The target was a DUF1425 domain-containing protein from Pseudoalteromonas, possibly a single domain of it: MKLSQHILLATFCVISLGCVHNPITTGVGTSLIPATTKSLDQEQLKQYISIDNSALANRLHLTQSLARYHNDYLQVNVSVKSDYHKSQKLQYQFSWFDSAGFEIDATKQNWQAIDLHGGQHTQLTGLAKNKQATHFKLYIREVATQLQRF

The starting design was a 76-residue minibinder: GKRKIYNFIFILEYKDGTVRINNFRYRGDYSEEELKAIARRLLREQKEKYKDEDVEEYPQYYYYYDDDGNIKYYEV

Folding the sequences together gives this model.
């Protein structure tokens, strides 16, 4: 498929498959190119909802996402609420994508740890460091807490 | 029916290009007509909450995970 003149949804499908290294992820993607998204079809909707672990997804409620440009840099705030009564040790990471759907700095991992207590609300903030970023995905995963004997 | 977690998503785009996505979660055994009623009420509440802001409202959706873990979604 040629990518010469169009922002293609097929590129977003490749991005979704790029979650192979995360054993448990919950993602919320958004695009700031809104004119083509006023009537979303099923493939476009998948770009806003990317969840590969239903058990974790049921224990986390991403209540609000806010995305805007500040001095041409994409700035994102995602509000998360625990729907679980126990504490959860989690890690999260933002990935940034250009208008052609290619991930920016794909080889750099910047997982950040959080402890999310029962019923706790928190906000996860990301700022793209590249002006070419037009959308993001948030990945959240569990941290293994069981100590291995030896 | 079986109890499920339904997520109602509202995508609000501001005239300045800001995007807000609000997600409302309901746990229960709901018929299609009940889900539509919830969606219509939430839409009315969203319109009232943001009436003084430069926001365009977009189609709302609800989704849930079926017994096999697949996401199912519907436009309202």
């Amino acid at each position: 498929m040629k990518l010469s003149q169009h922002i293609l949804l097929a590129t977003f499908c490749v991005i979704s498959l790029g979650c192979v290294h995360n054993p448990i992820t919950t993602g919320v993607g958004t695009s700031l190119i809104p004119a083509t998204t006023k009537s979303l079809d099923q493939e476009q909707l998948k770009q806003y909802i990317s969840i590969d672990n239903s058990a974790l997804a049921n224990r986390l409620h991403l209540t609000q996402s806010l995305a805007r440009y500040h001095n041409d840099y994409l700035q994102v705030n995602v509000s998360v609420k625990s729907d679980y009564h126990k504490s959860q040790k989690l890690q999260y990471q933002f990935s940034w994508f250009d208008s052609a759907g290619f991930e920016i700095d794909a080889t750099k991992q910047n997982w950040q740890a959080i402890d999310l207590h029962g019923g706790q609300h928190t906000q996860l903030t990301g700022l793209a460091k590249n002006k070419q970023a037009t959308h993001f995905k948030l990945y959240i995963r569990e941290v293994a807490t069981q100590l291995q004997r030896f | 029916g079986k109890r499920k977690i339904y997520n109602f998503i509202f995508i609000l785009e501001y005239k300045d290009g800001t995007v807000r996505i609000n997600n409302f979660r309901y746990r229960g055994d709901y018929s299609e007509e009940e889900l539509k009623a919830i969606a219509r009420r939430l839409l009315r509440e969203q319109k009232e909450k943001y009436k003084d802001e430069d926001v365009e409202e977009y189609p709302q959706y609800y989704y849930y995970y079926d017994d096999d873990g697949n996401i199912k979604y519907y436009e309202v």

The binder's second strand paired with a target strand running from His61 to Ala67. Its third and fourth strands rested against target Leu40, Leu45, Ile49 and Ile51, a hydrophobic patch. All structures and outcomes here were computed, and none was measured. Each round was built on and compared with the reference, the best design up to that point.

## Round 1: N23A

N23A weakened predicted binding. Binder Asn23 had hydrogen-bonded to target His61, Leu62 and Thr63 and packed against Thr63. Alanine kept only the backbone pairing with Thr63, and the pose shifted. The polar side chain probably helped secure the paired strands.

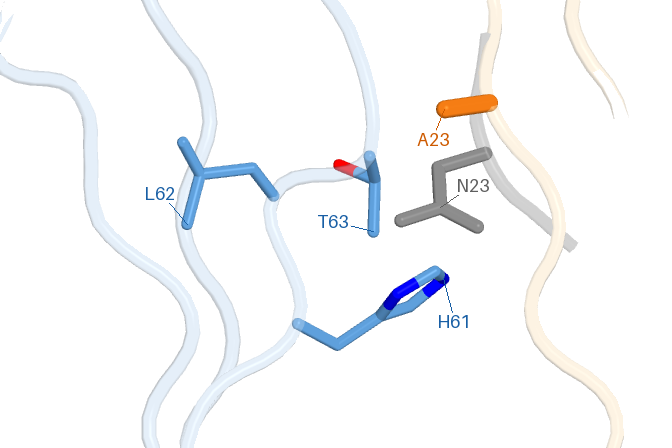
N23A beside target His61, Leu62 and Thr63, with the old side chain gray, the new one orange and target residues blue. These views use one predicted model apiece and draw its polar contacts as dashes; the discussion ignores those that don't recur across predictions.

## Round 2: V19A and N22D

With V19A and N22D, predicted affinity decreased. Both second-strand positions kept their hydrogen bonds, to target Ala67 and Gln64 respectively, but the pose moved and binder Pro59 left target Lys38. Alanine and aspartate both favor strands poorly, which may have mattered.

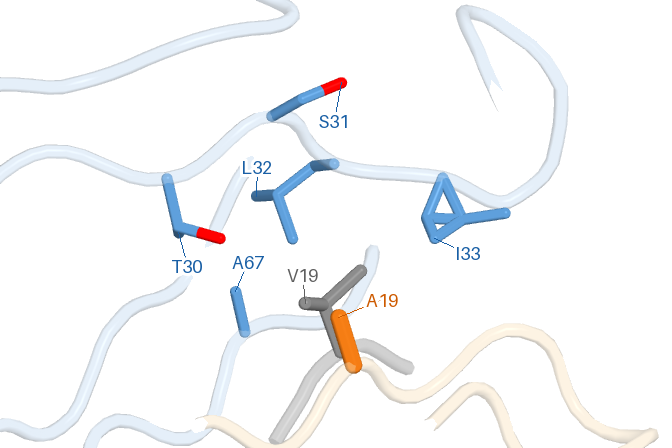
V19A near target Thr30, Ser31, Leu32, Ile33 and Ala67.

## Round 3: E13D

E13D left predicted binding about the same. Neither acid made steady target contact from the binder's first strand. The pose shifted, trading some packing contacts for others, and the reference stayed.

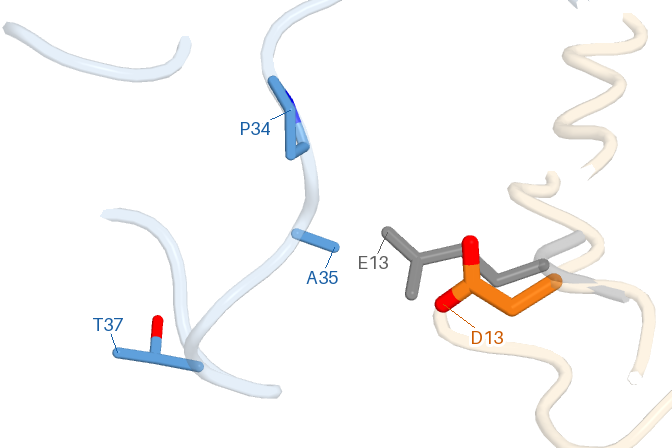
E13D near target Pro34, Ala35 and Thr37.

## Round 4: Y61L and Y63V

The pair Y61L and Y63V scored about level with the reference. On the binder's third strand, Tyr61 had hydrogen-bonded to the target's Leu40 backbone and packed against Leu40 and Leu45, while Tyr63 lay against target Ile49. In the shifted pose neither smaller side chain held a steady contact, though binder Tyr58 reached target Thr37. Why these losses cost so little was unclear.

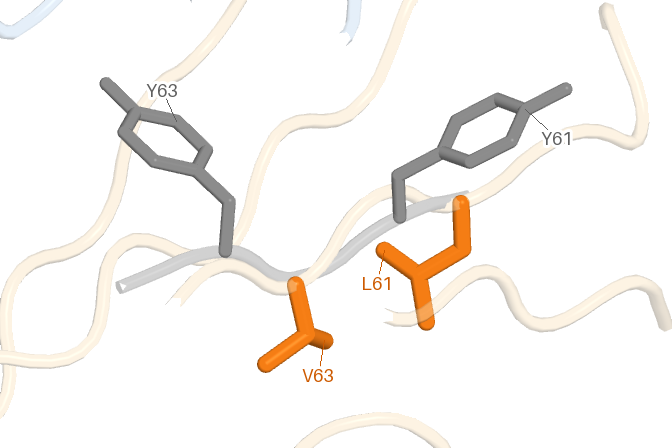
Y61L and Y63V, with the old binder laid onto the new pose and no target residue near enough to draw.

## Round 5: Y58F

Predicted affinity was essentially unchanged by Y58F. Binder Tyr58 had only grazed target Pro34, Thr37 and Lys38, and phenylalanine made no lasting contact as the pose shifted. The hydroxyl appeared dispensable.

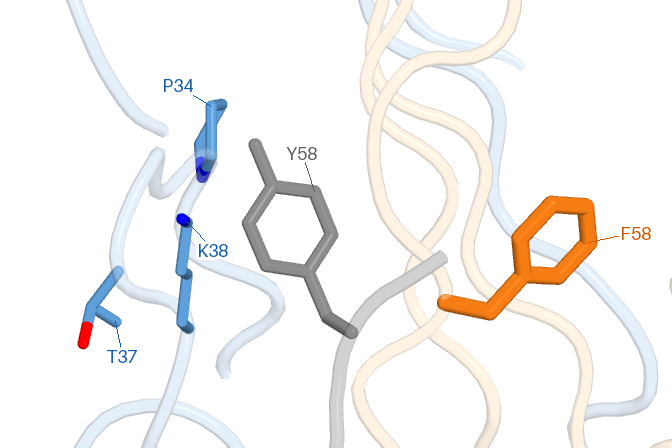
Y58F beside target Pro34, Thr37 and Lys38.

## Round 6: G17A and I21K

G17A with I21K made predicted binding far weaker. No reliable pose emerged. Binder Gly17 had merely brushed target Ala67, whereas Ile21 had packed against target Tyr48 and paired with the Ser65 backbone. A charge in that nonpolar spot may have been disruptive, though losing glycine's backbone freedom could also have contributed.

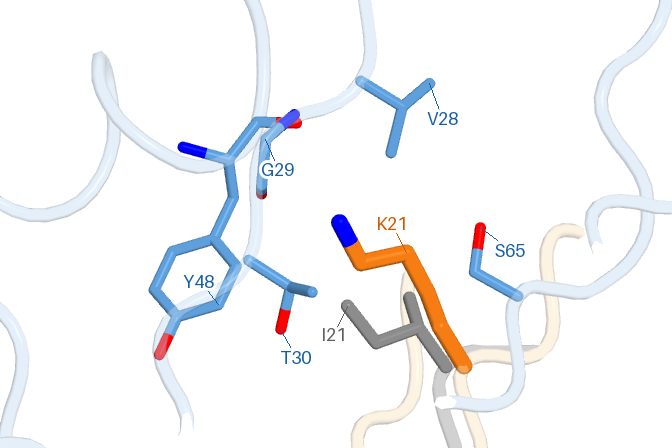
I21K laid onto the earlier pose, near target Val28, Gly29, Thr30, Tyr48 and Ser65.

## Round 7: T18K and R25Y

Combining T18K and R25Y sharply decreased predicted affinity. The complex could not be placed with confidence. Binder Thr18 had packed against target Leu66 and Arg68, so lysine may have met a like charge. Binder Arg25 had hydrogen-bonded to the backbone of target Ala57, Asn58 and Leu60, rested on His61 and formed a salt bridge with Asp83. Tyrosine could not supply that charge or so many donors, but either replacement might have been responsible.

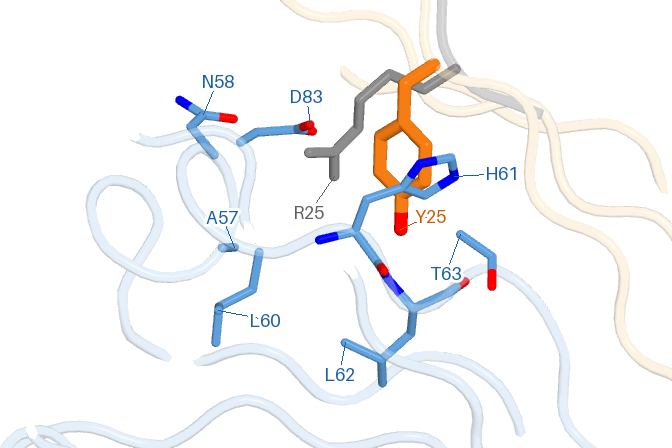
R25Y laid onto the earlier pose, near target Ala57, Asn58, Leu60, His61 and Asp83.

## Round 8: E13R and Y61L

E13R with Y61L strengthened predicted binding. Where binder Glu13 had made no steady contact, the longer arginine packed against target Ile33 and hydrogen-bonded to Tyr48. Binder Leu61 kept the packing on target Leu45 but gave up the tyrosine's contacts with Leu40. Arginine's reach was a plausible source of the gain, although neither replacement was tested alone. Both entered the reference.

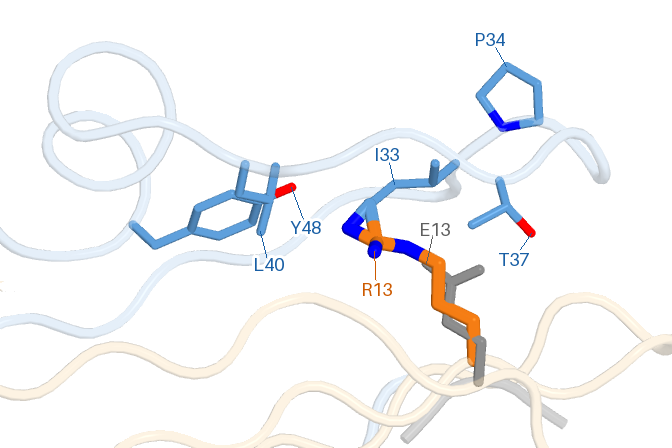
E13R among target Ile33, Pro34, Thr37, Leu40 and Tyr48.

## Round 9: Y50F and P59V

The design with Y50F and P59V was inferior by the score. In the binder's helix, Tyr50 lost its faint contact with target Gln64. On the third strand, valine packed against target Leu45 where proline had just brushed Leu40, and binder Gln60 gained a backbone hydrogen bond to target Gln42. These mostly added contacts did not explain the decline.

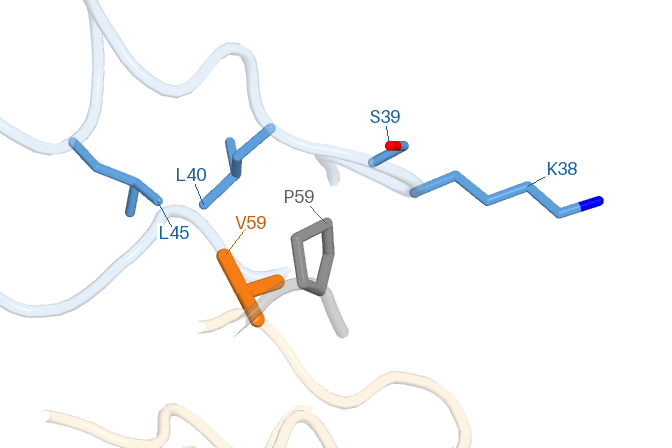
P59V near target Lys38, Ser39, Leu40 and Leu45.

## Round 10: P59Q

Predicted affinity increased with P59Q. Like valine, glutamine packed against target Leu45 and came with the bond from binder Gln60 to target Gln42. It also hydrogen-bonded to the target's Leu40 backbone. Nearby, binder Glu57 bonded to target Ser39 and binder Leu61 reached target Lys46, while binder Asn23 lost its packing on target Thr63. A side chain able both to pack and to hydrogen-bond seemed to suit this edge of the hydrophobic patch, and P59Q was carried forward.

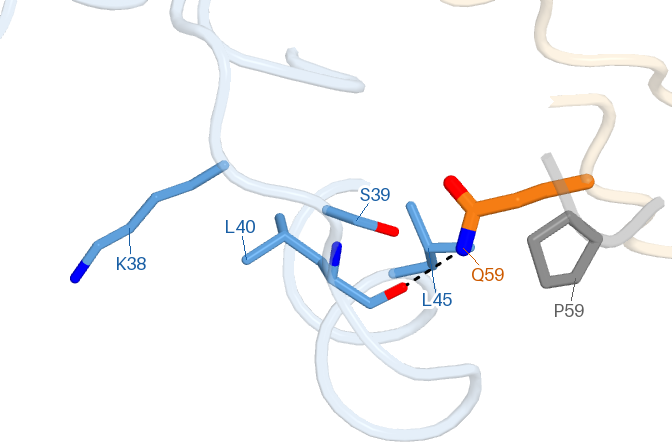
P59Q near target Lys38, Ser39, Leu40 and Leu45.

## Round 11: R25N and G69N

Predicted binding was weaker after R25N and G69N. Binder Asn25 still lay against target His61, but a hydrogen bond replaced the salt bridge to Asp83, and the bonds to the Ala57, Asn58 and Leu60 backbone disappeared. On the fourth strand, Asn69 packed against and bonded to target Ser54, and binder Arg27 picked up the target's Asn58 backbone. As in round 7, losing Arg25 was a likely cause, though it was not isolated.

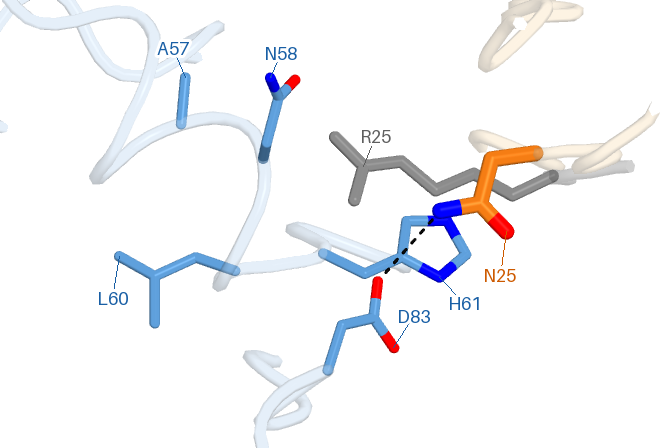
R25N beside target Ala57, Asn58, Leu60, His61 and Asp83.

## Round 12: I21V and Y65L

I21V together with Y65L proved superior by the score. Binder Val21 kept the backbone pairing with target Ser65 but lost the packing that isoleucine had by then made on Leu32. Binder Leu65 stayed against target Ile51 and Ser54 and let go of Ala57, while binder Ile71 gained packing on target Ile49 and Ile51. Smaller nonpolar side chains may have let the sheet settle closer to the patch. The pair became part of the reference, with their separate effects unknown.

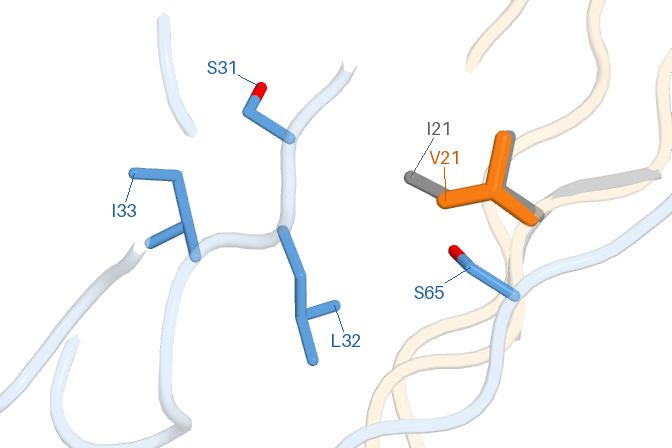
I21V near target Ser31, Leu32, Ile33 and Ser65.

## Round 13: N70S

N70S made little difference to predicted affinity. Neither side chain at this fourth-strand position engaged the target steadily. Binder Arg13 gained a hydrogen bond to the target's Thr37 backbone, but the reference was retained.

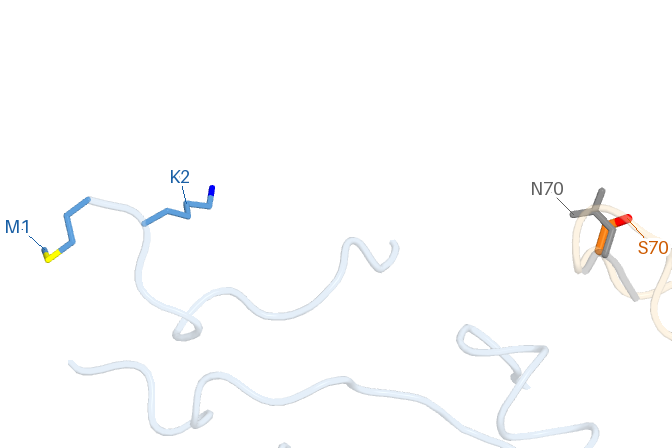
N70S near target Met1 and Lys2.

## Round 14: L61D and N70D

L61D and N70D together decreased predicted affinity. Binder Leu61 had packed against target Leu45, Lys46 and Ile49, and aspartate kept only Leu45. The bond from binder Gln60 to target Gln42 also vanished. Binder position 70 still had no steady contact, so a short, charged side chain on the hydrophobic patch was the likelier cause.

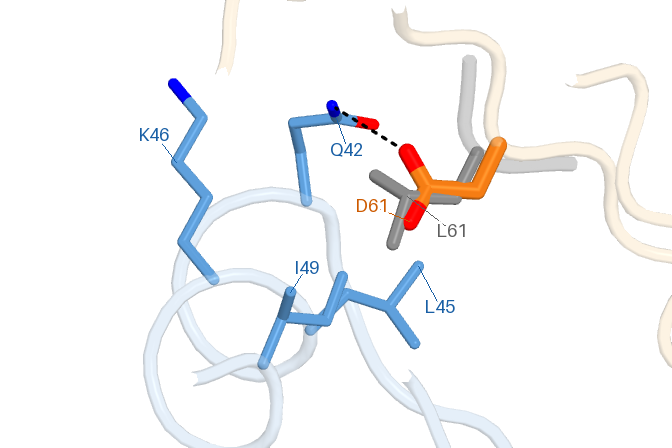
L61D beside target Gln42, Leu45, Lys46 and Ile49.

## Round 15: E57D

With E57D, predicted binding held roughly steady. The shorter acid on the binder's third strand preserved the hydrogen bond to target Ser39, suggesting that either length served. The reference kept glutamate.

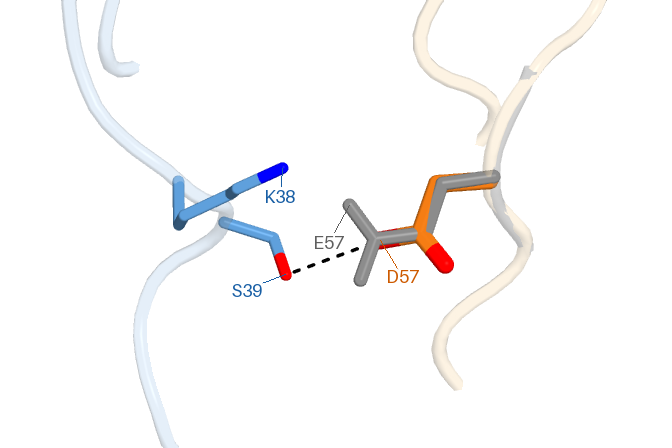
E57D near target Lys38 and Ser39.

## Round 16: D68Q and Y73W

D68Q with Y73W roughly tied the reference by the score. Binder loop position 68 made no steady target contact either way. On the fourth strand, tryptophan kept the packing on target Lys46, lost tyrosine's hydrogen bond to that residue's backbone and reached Ile49, which binder Leu61 released. The larger ring seemed only to redistribute contacts, and neither replacement was kept.

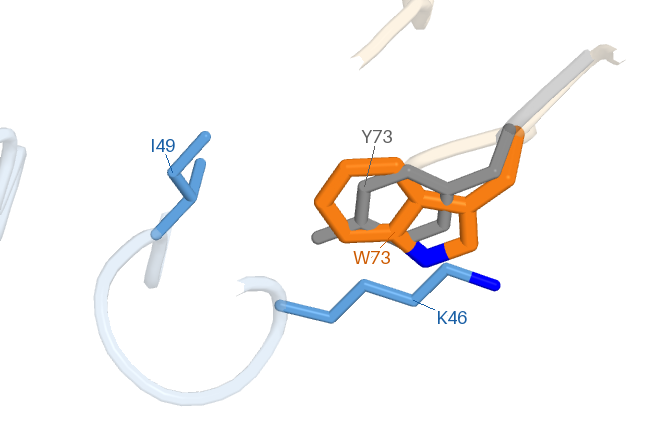
Y73W beside target Lys46 and Ile49.

## The final design

The best design came from round 12 and carried E13R, I21V, P59Q, Y61L and Y65L: GKRKIYNFIFILRYKDGTVRVNNFRYRGDYSEEELKAIARRLLREQKEKYKDEDVEEYQQLYYYLDDDGNIKYYEV

Its predicted binding was far stronger than that of the starting design, and its interface was modelled with confidence.

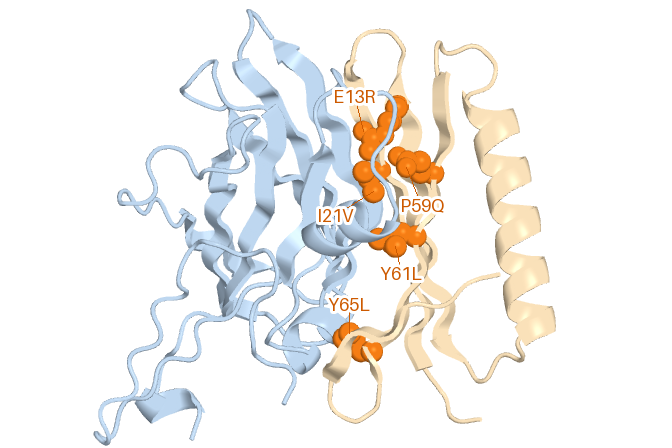
The whole final complex, with the target pale blue, the binder pale orange and side chains that differ from the start as orange spheres.

## What this target wants

The predictions favored a binder strand paired through positions 19, 21 and 23 with target Ala67, Ser65 and Thr63. Along it, they favored asparagine over alanine at 23 and a branched nonpolar residue at 21. At binder position 25 they pointed to arginine, which reached both target Asp83 and the nearby backbone.

Over target Leu45, Ile49 and Ile51, they favored hydrophobic packing from binder Leu61, Tyr63, Leu65 and Ile71, with no evident need for large rings at 61 or 65. At the rim, they favored long polar side chains: glutamine at binder position 59, the only gain traced to a single replacement, and probably arginine at 13, against target Ile33 and Ser39. Binder positions 57, 58, 68, 70 and 73 tolerated modest changes.

The predictions argued against alanine at binder position 23. With less certainty, because the replacements came in pairs, they also argued against charges at binder positions 21 and 61, lysine at 18 and giving up Arg25. Extra contacts alone did not guarantee stronger predicted binding.